Engineer: The target is a putative pterin-4-alpha-carbinolamine dehydratase from Laribacter: MNPLVHQHCQTSAPPLTAADIHTLSLLVPAWKTDTGSLVRTFDFADYAATMAFAGAISWLAVRENHHPDLGIHFNRVVVHYSTHDAGGLTRNDFVCAAKLDLLYLL

The starting minibinder is: MIEDAIKEAIMALEEILESKDAKKELPYIKFALAQFRIMAEKLEKPAKEPGASKKLKALAKKLRKRLEAVEKLAEKLEKEMN

Where do they meet?

Analyst: The binder's first two helices cover a mostly helical site, including target Val5, the stretch from Ala52 to Arg63, and leucines near the C-terminus. Every structure and every gain, loss or unchanged result here is computed, not measured. Each variant is compared with the parent sequence, the best design so far, and its swaps carry forward only if it improves on it.

Engineer: What do E8T, A34F and Q35I do together?

Analyst: Binder Glu8 touches target Val5 and Leu102 and hydrogen-bonds to His6. Binder Ala34 meets target Ala52, while Gln35 lies against target Ala52, Phe53 and Ala56 and hydrogen-bonds to the Leu103 backbone. Predicted affinity decreases sharply, and no reliable complex emerges. Isoleucine cannot make that side-chain hydrogen bond, which may contribute.

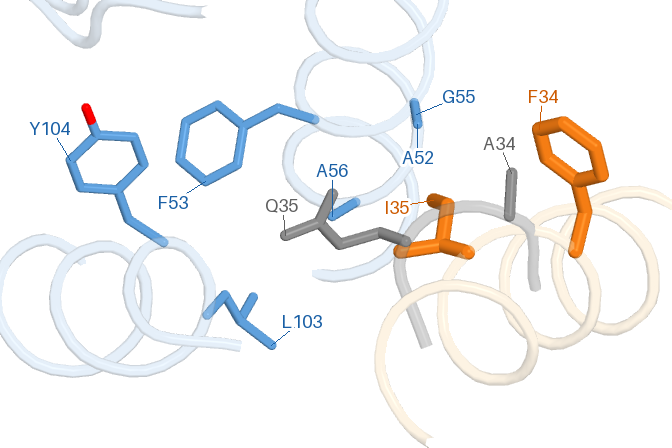
Q35I and A34F near target Ala52, Phe53 and Leu103, with old side chains gray, new ones orange and target residues blue. The close-ups each come from a single predicted structure, whose polar contacts are dashed; some don't hold up in repeat predictions, and the text doesn't count them.

Engineer: And Q35I with M11Y and I38F?

Analyst: Beyond Gln35's contacts, binder Met11 grazes target His6, and Ile38 grazes target Ala52. The predicted effect is strongly negative, leaving the binder's placement uncertain. The shared Q35I is a suspect, though the added rings could also crowd the interface.

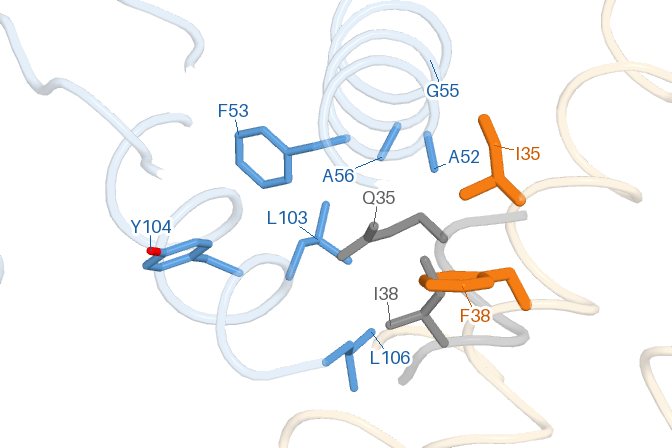
Q35I and I38F beside target Ala52, Phe53 and Leu103.

Engineer: What about Y28A and K42L?

Analyst: On the second helix, Tyr28 rests against target Ser58, Trp59 and Val62, and Lys42 against target Leu106. The pair is computed to be very unfavorable, with no dependable docking. Losing the ring's broad packing surface is a plausible cause.

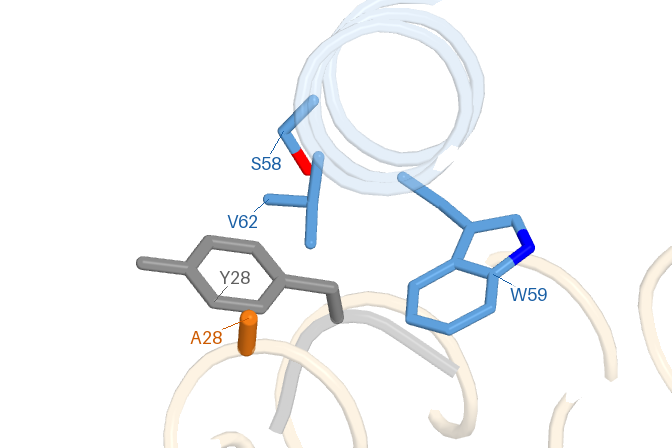
Y28A with target Ser58, Trp59 and Val62.

Engineer: How do M1S and E8F fare?

Analyst: Binder Met1 has no lasting contact, while Glu8 sits by target Val5, His6 and Leu102. Predicted affinity increases greatly, making this the parent sequence. Phe8 gives up the hydrogen bond but packs against target Val5, Lys99, Leu102 and Leu103, and binder Gln35 gains a hydrogen bond to the target's Phe53 backbone. A ring probably suits this largely nonpolar patch better than a carboxylate.

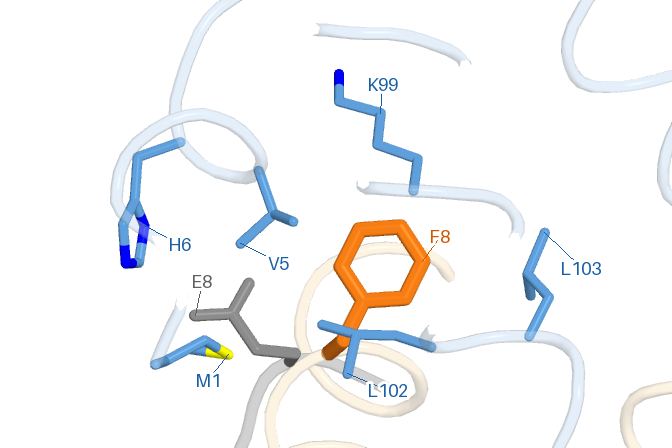
E8F among target Val5, His6, Lys99, Leu102 and Leu103.

Engineer: What follows from E15T, I16V and E25D?

Analyst: Binder Glu15 forms a salt bridge with target Arg63, Ile16 contacts target Trp59, and Glu25 contacts target Val62. The predicted effect is heavily negative, with no trustworthy arrangement. All three side chains shorten and may no longer reach their partners.

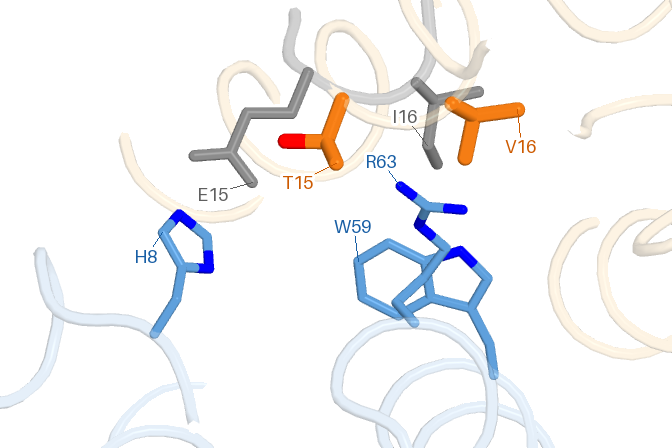
E15T and I16V near target Trp59 and Arg63.

Engineer: And I2N with F8Y?

Analyst: Binder Ile2 only brushes target Leu105; Phe8 occupies the patch around target Val5 and Leu102. This variant is computed to be favorable and becomes the parent sequence. Tyr8 keeps the same partners, binder Met11 gains target Val5, and Ala5 loses target Leu105. The hydroxyl may suit the patch's polar edge, but the contacts do not settle the reason.

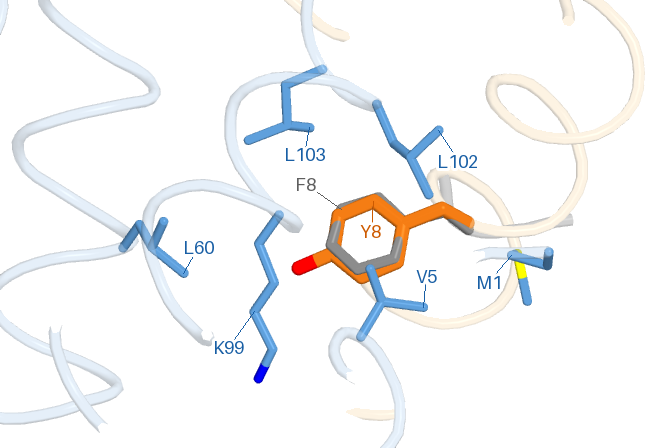
F8Y with target Val5, Lys99, Leu102 and Leu103.

Engineer: What happens with D4E and Y8L?

Analyst: Binder Asp4 touches target Met1, next to the patch Tyr8 covers. There is a large decrease in predicted affinity. Glu4 keeps its partner, while Leu8 reaches target Met1, Val5 and Leu102 but misses Lys99 and Leu103. Binder Gln35 also loses its bond to target Phe53. Hydrophobicity alone seems insufficient without a ring's reach.

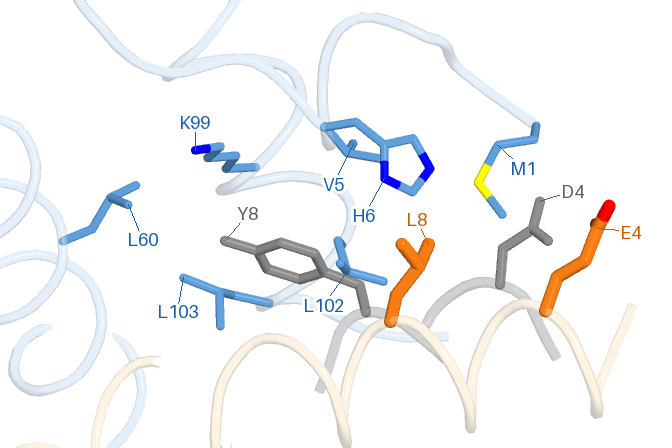
Y8L and D4E near target Met1, Val5, Lys99 and Leu103.

Engineer: How about D4L and E25N?

Analyst: Asp4 again starts against target Met1, and binder Glu25 lies along target Val62 and Arg63. The combination is computed to be highly unfavorable. Leu4 retains the methionine contact, but Asn25 only skims target Trp59 and Val62. Losing length and negative charge near the arginine could be responsible, though neither swap is isolated.

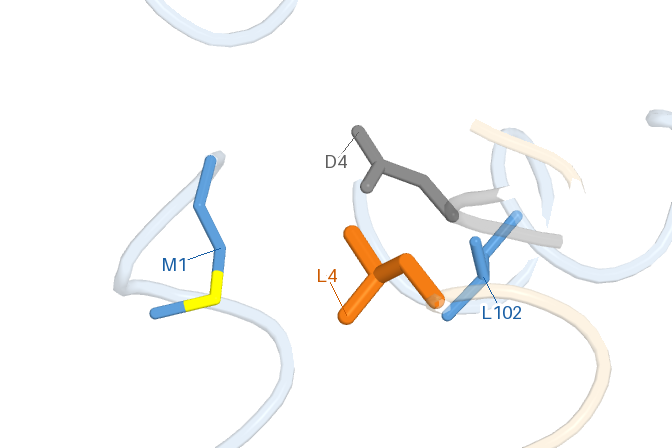
D4L beside target Met1 and Leu102.

Engineer: And E15D with A32L?

Analyst: Binder Glu15 pairs with target Arg63, and Ala32 sits against target Trp59. Predicted affinity decreases. Asp15 loses the salt bridge, although binder Glu25 forms one with that arginine. Leu32 adds target Ala56, yet binder Ala34 and Met39 lose target Ala52 and Leu103 respectively, suggesting that the extra bulk shifts the helix.

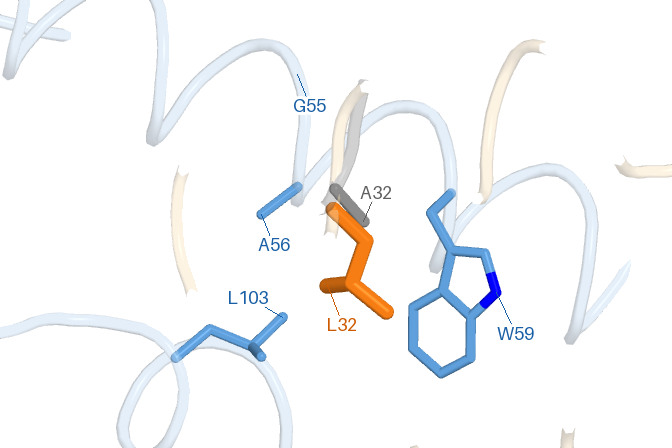
A32L with target Gly55, Ala56 and Trp59.

Engineer: What do A12L and L56V give?

Analyst: Binder Ala12 also faces target Trp59; Leu56, in the binder's third helix, has no stable target partner. A large negative effect is predicted. Val56 stays off the interface and Leu12 still meets the tryptophan, but binder Tyr8 loses target Lys99 and Leu103. The larger residue may prop the first helix away.

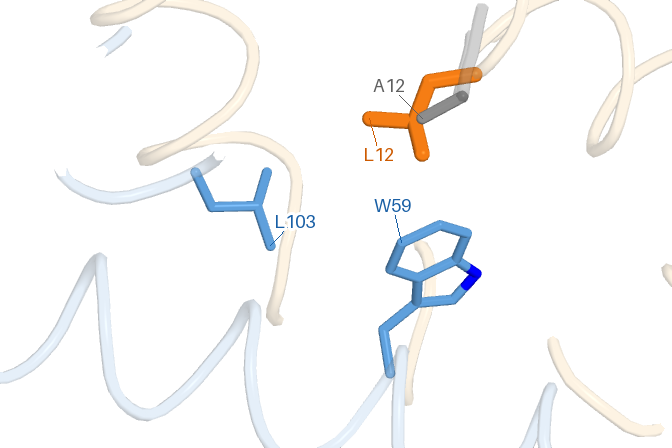
A12L near target Trp59 and Leu103.

Engineer: What about N2Q and F31K?

Analyst: Binder Asn2 lightly touches target Leu105, and Phe31 covers target Gly55. Predicted affinity is essentially unchanged, so the parent sequence stays. Gln2 packs more fully on that leucine, and Lys31 keeps the glycine contact. Position 31 apparently needs no ring.

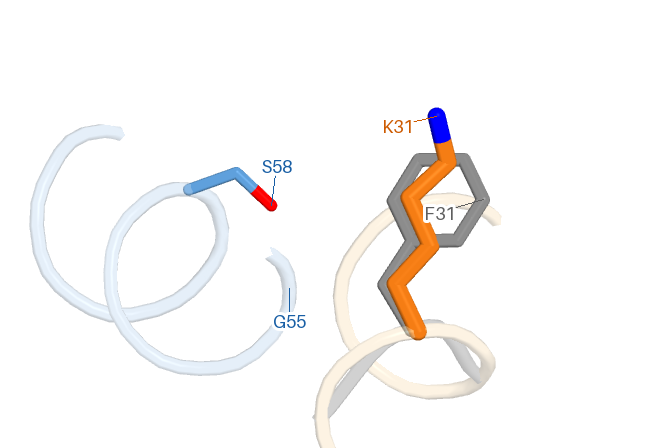
F31K beside target Gly55 and Ser58.

Engineer: And M11G with A12V?

Analyst: Binder Met11 contacts target Val5, and Ala12 target Trp59. Predicted affinity decreases steeply. Gly11 makes no lasting contact, Val12 stays on the tryptophan, and binder Tyr8 again loses target Lys99 and Leu103. That echo suggests crowding at position 12, though glycine may also destabilize the helix.

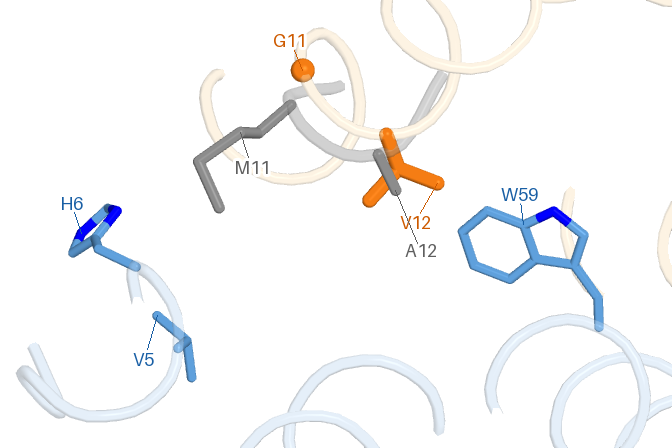
A12V and M11G with target Val5, His6 and Trp59.

Engineer: How do F31A, L43A and P46L fare?

Analyst: Binder Phe31 lies over target Gly55, Leu43 touches target Leu105, and Pro46 has no regular partner. The predicted effect is positive, and all three enter the parent sequence. Ala31 keeps its contact, Ala43 and Leu46 have no steady ones, and binder Lys42 gains packing on target Leu106. Replacing proline may stabilize the second helix, but no single swap can be credited.

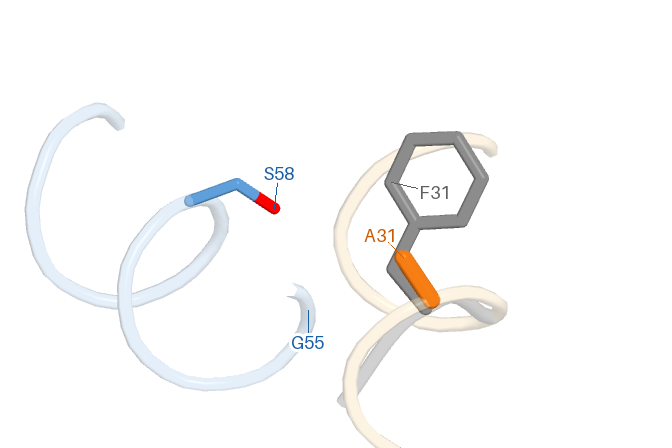
F31A near target Gly55 and Ser58.

Engineer: What of N2P and A34P?

Analyst: Binder Asn2 skims target Leu105 and Leu106, and Ala34 meets target Ala52. The pair is computed to be neutral and is not kept. Pro2 has no steady contact, Pro34 retains its partner, and binder Gln35 loses its bond to target Phe53. Proline usually strains a helix, and the contacts leave this tolerance unexplained.

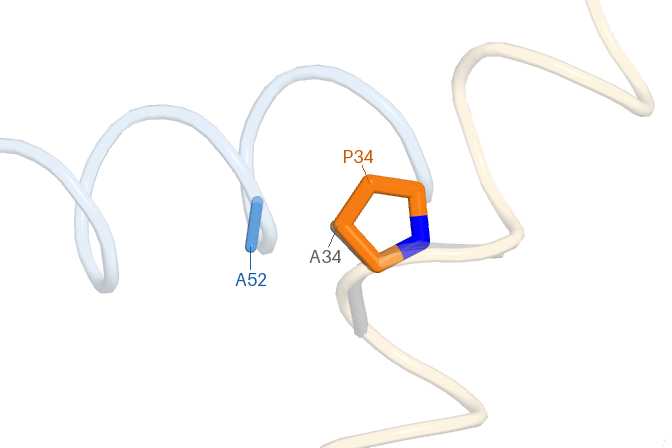
A34P beside target Ala52.

Engineer: And A31Q with A34V?

Analyst: These binder alanines face target Gly55 and Ala52 respectively. Predicted affinity holds about level, leaving the parent sequence in place. Both contacts persist, although binder Gln35 loses target Ala52. These positions probably have room for varied side chains.

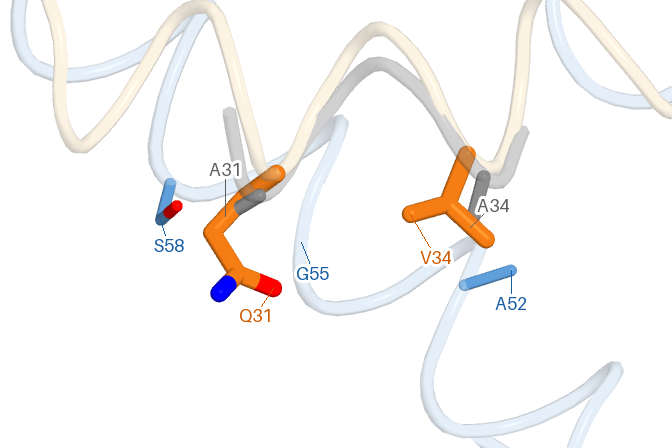
A31Q and A34V with target Ala52, Gly55 and Ser58.

Engineer: What do I16K and E25D do?

Analyst: Binder Ile16 leans on target Trp59, and Glu25 on target Val62. The predicted effect is strongly negative, and the binder has no reliable placement. Lysine may pack poorly where isoleucine sat, or the shorter acid may fall short. Both positions also change together in the earlier variant, so their effects remain entangled.

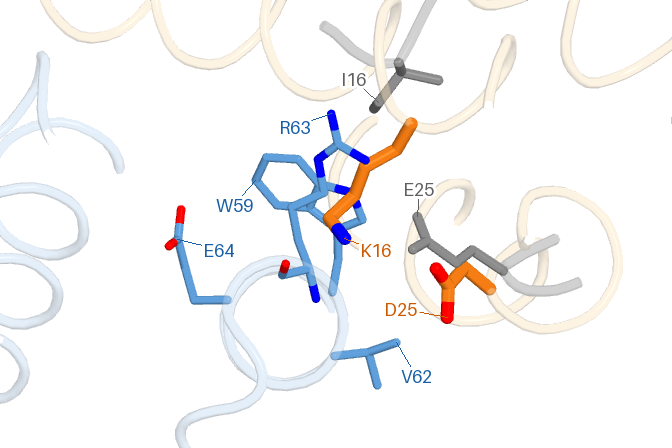
I16K and E25D laid onto the parent sequence's pose, near target Trp59, Val62 and Arg63.

Engineer: Which design is best overall?

Analyst: The one carrying M1S, I2N, E8Y, F31A, L43A and P46L, with predicted affinity far above the start: SNEDAIKYAIMALEEILESKDAKKELPYIKAALAQFRIMAEKAEKLAKEPGASKKLKALAKKLRKRLEAVEKLAEKLEKEMN

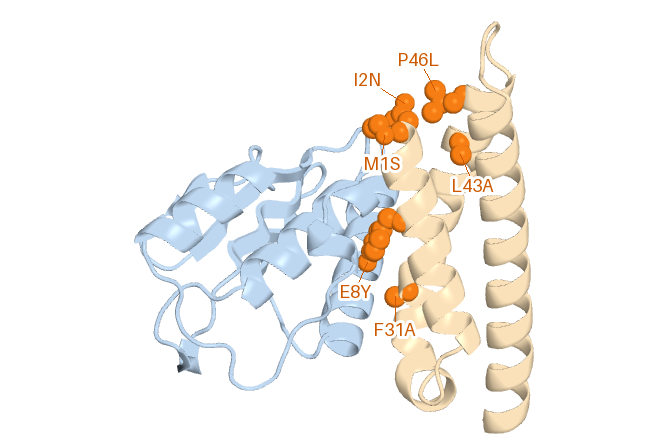
The final complex, with the target pale blue, the binder pale orange and side chains differing from the start as orange spheres.

Engineer: What does this target want from a binder?

Analyst: The predictions favor an aromatic residue at binder position 8, tyrosine in the best design, spanning target Val5, Lys99, Leu102 and Leu103. Around target Trp59, they favor the binder's small Ala12 and Ala32 alongside its larger Ile16 and Tyr28. They also favor keeping binder Gln35 for hydrogen bonds to the target backbone, and Glu15 and Glu25 near target Arg63 and Val62. Binder positions 2, 31 and 34 look more permissive.

Since the swaps come in groups, these are inferences, but the changes to avoid appear to be bulk at 12 or 32, charge at 16, shorter side chains at 15 or 25, and loss of Gln35 or the rings at 8 and 28.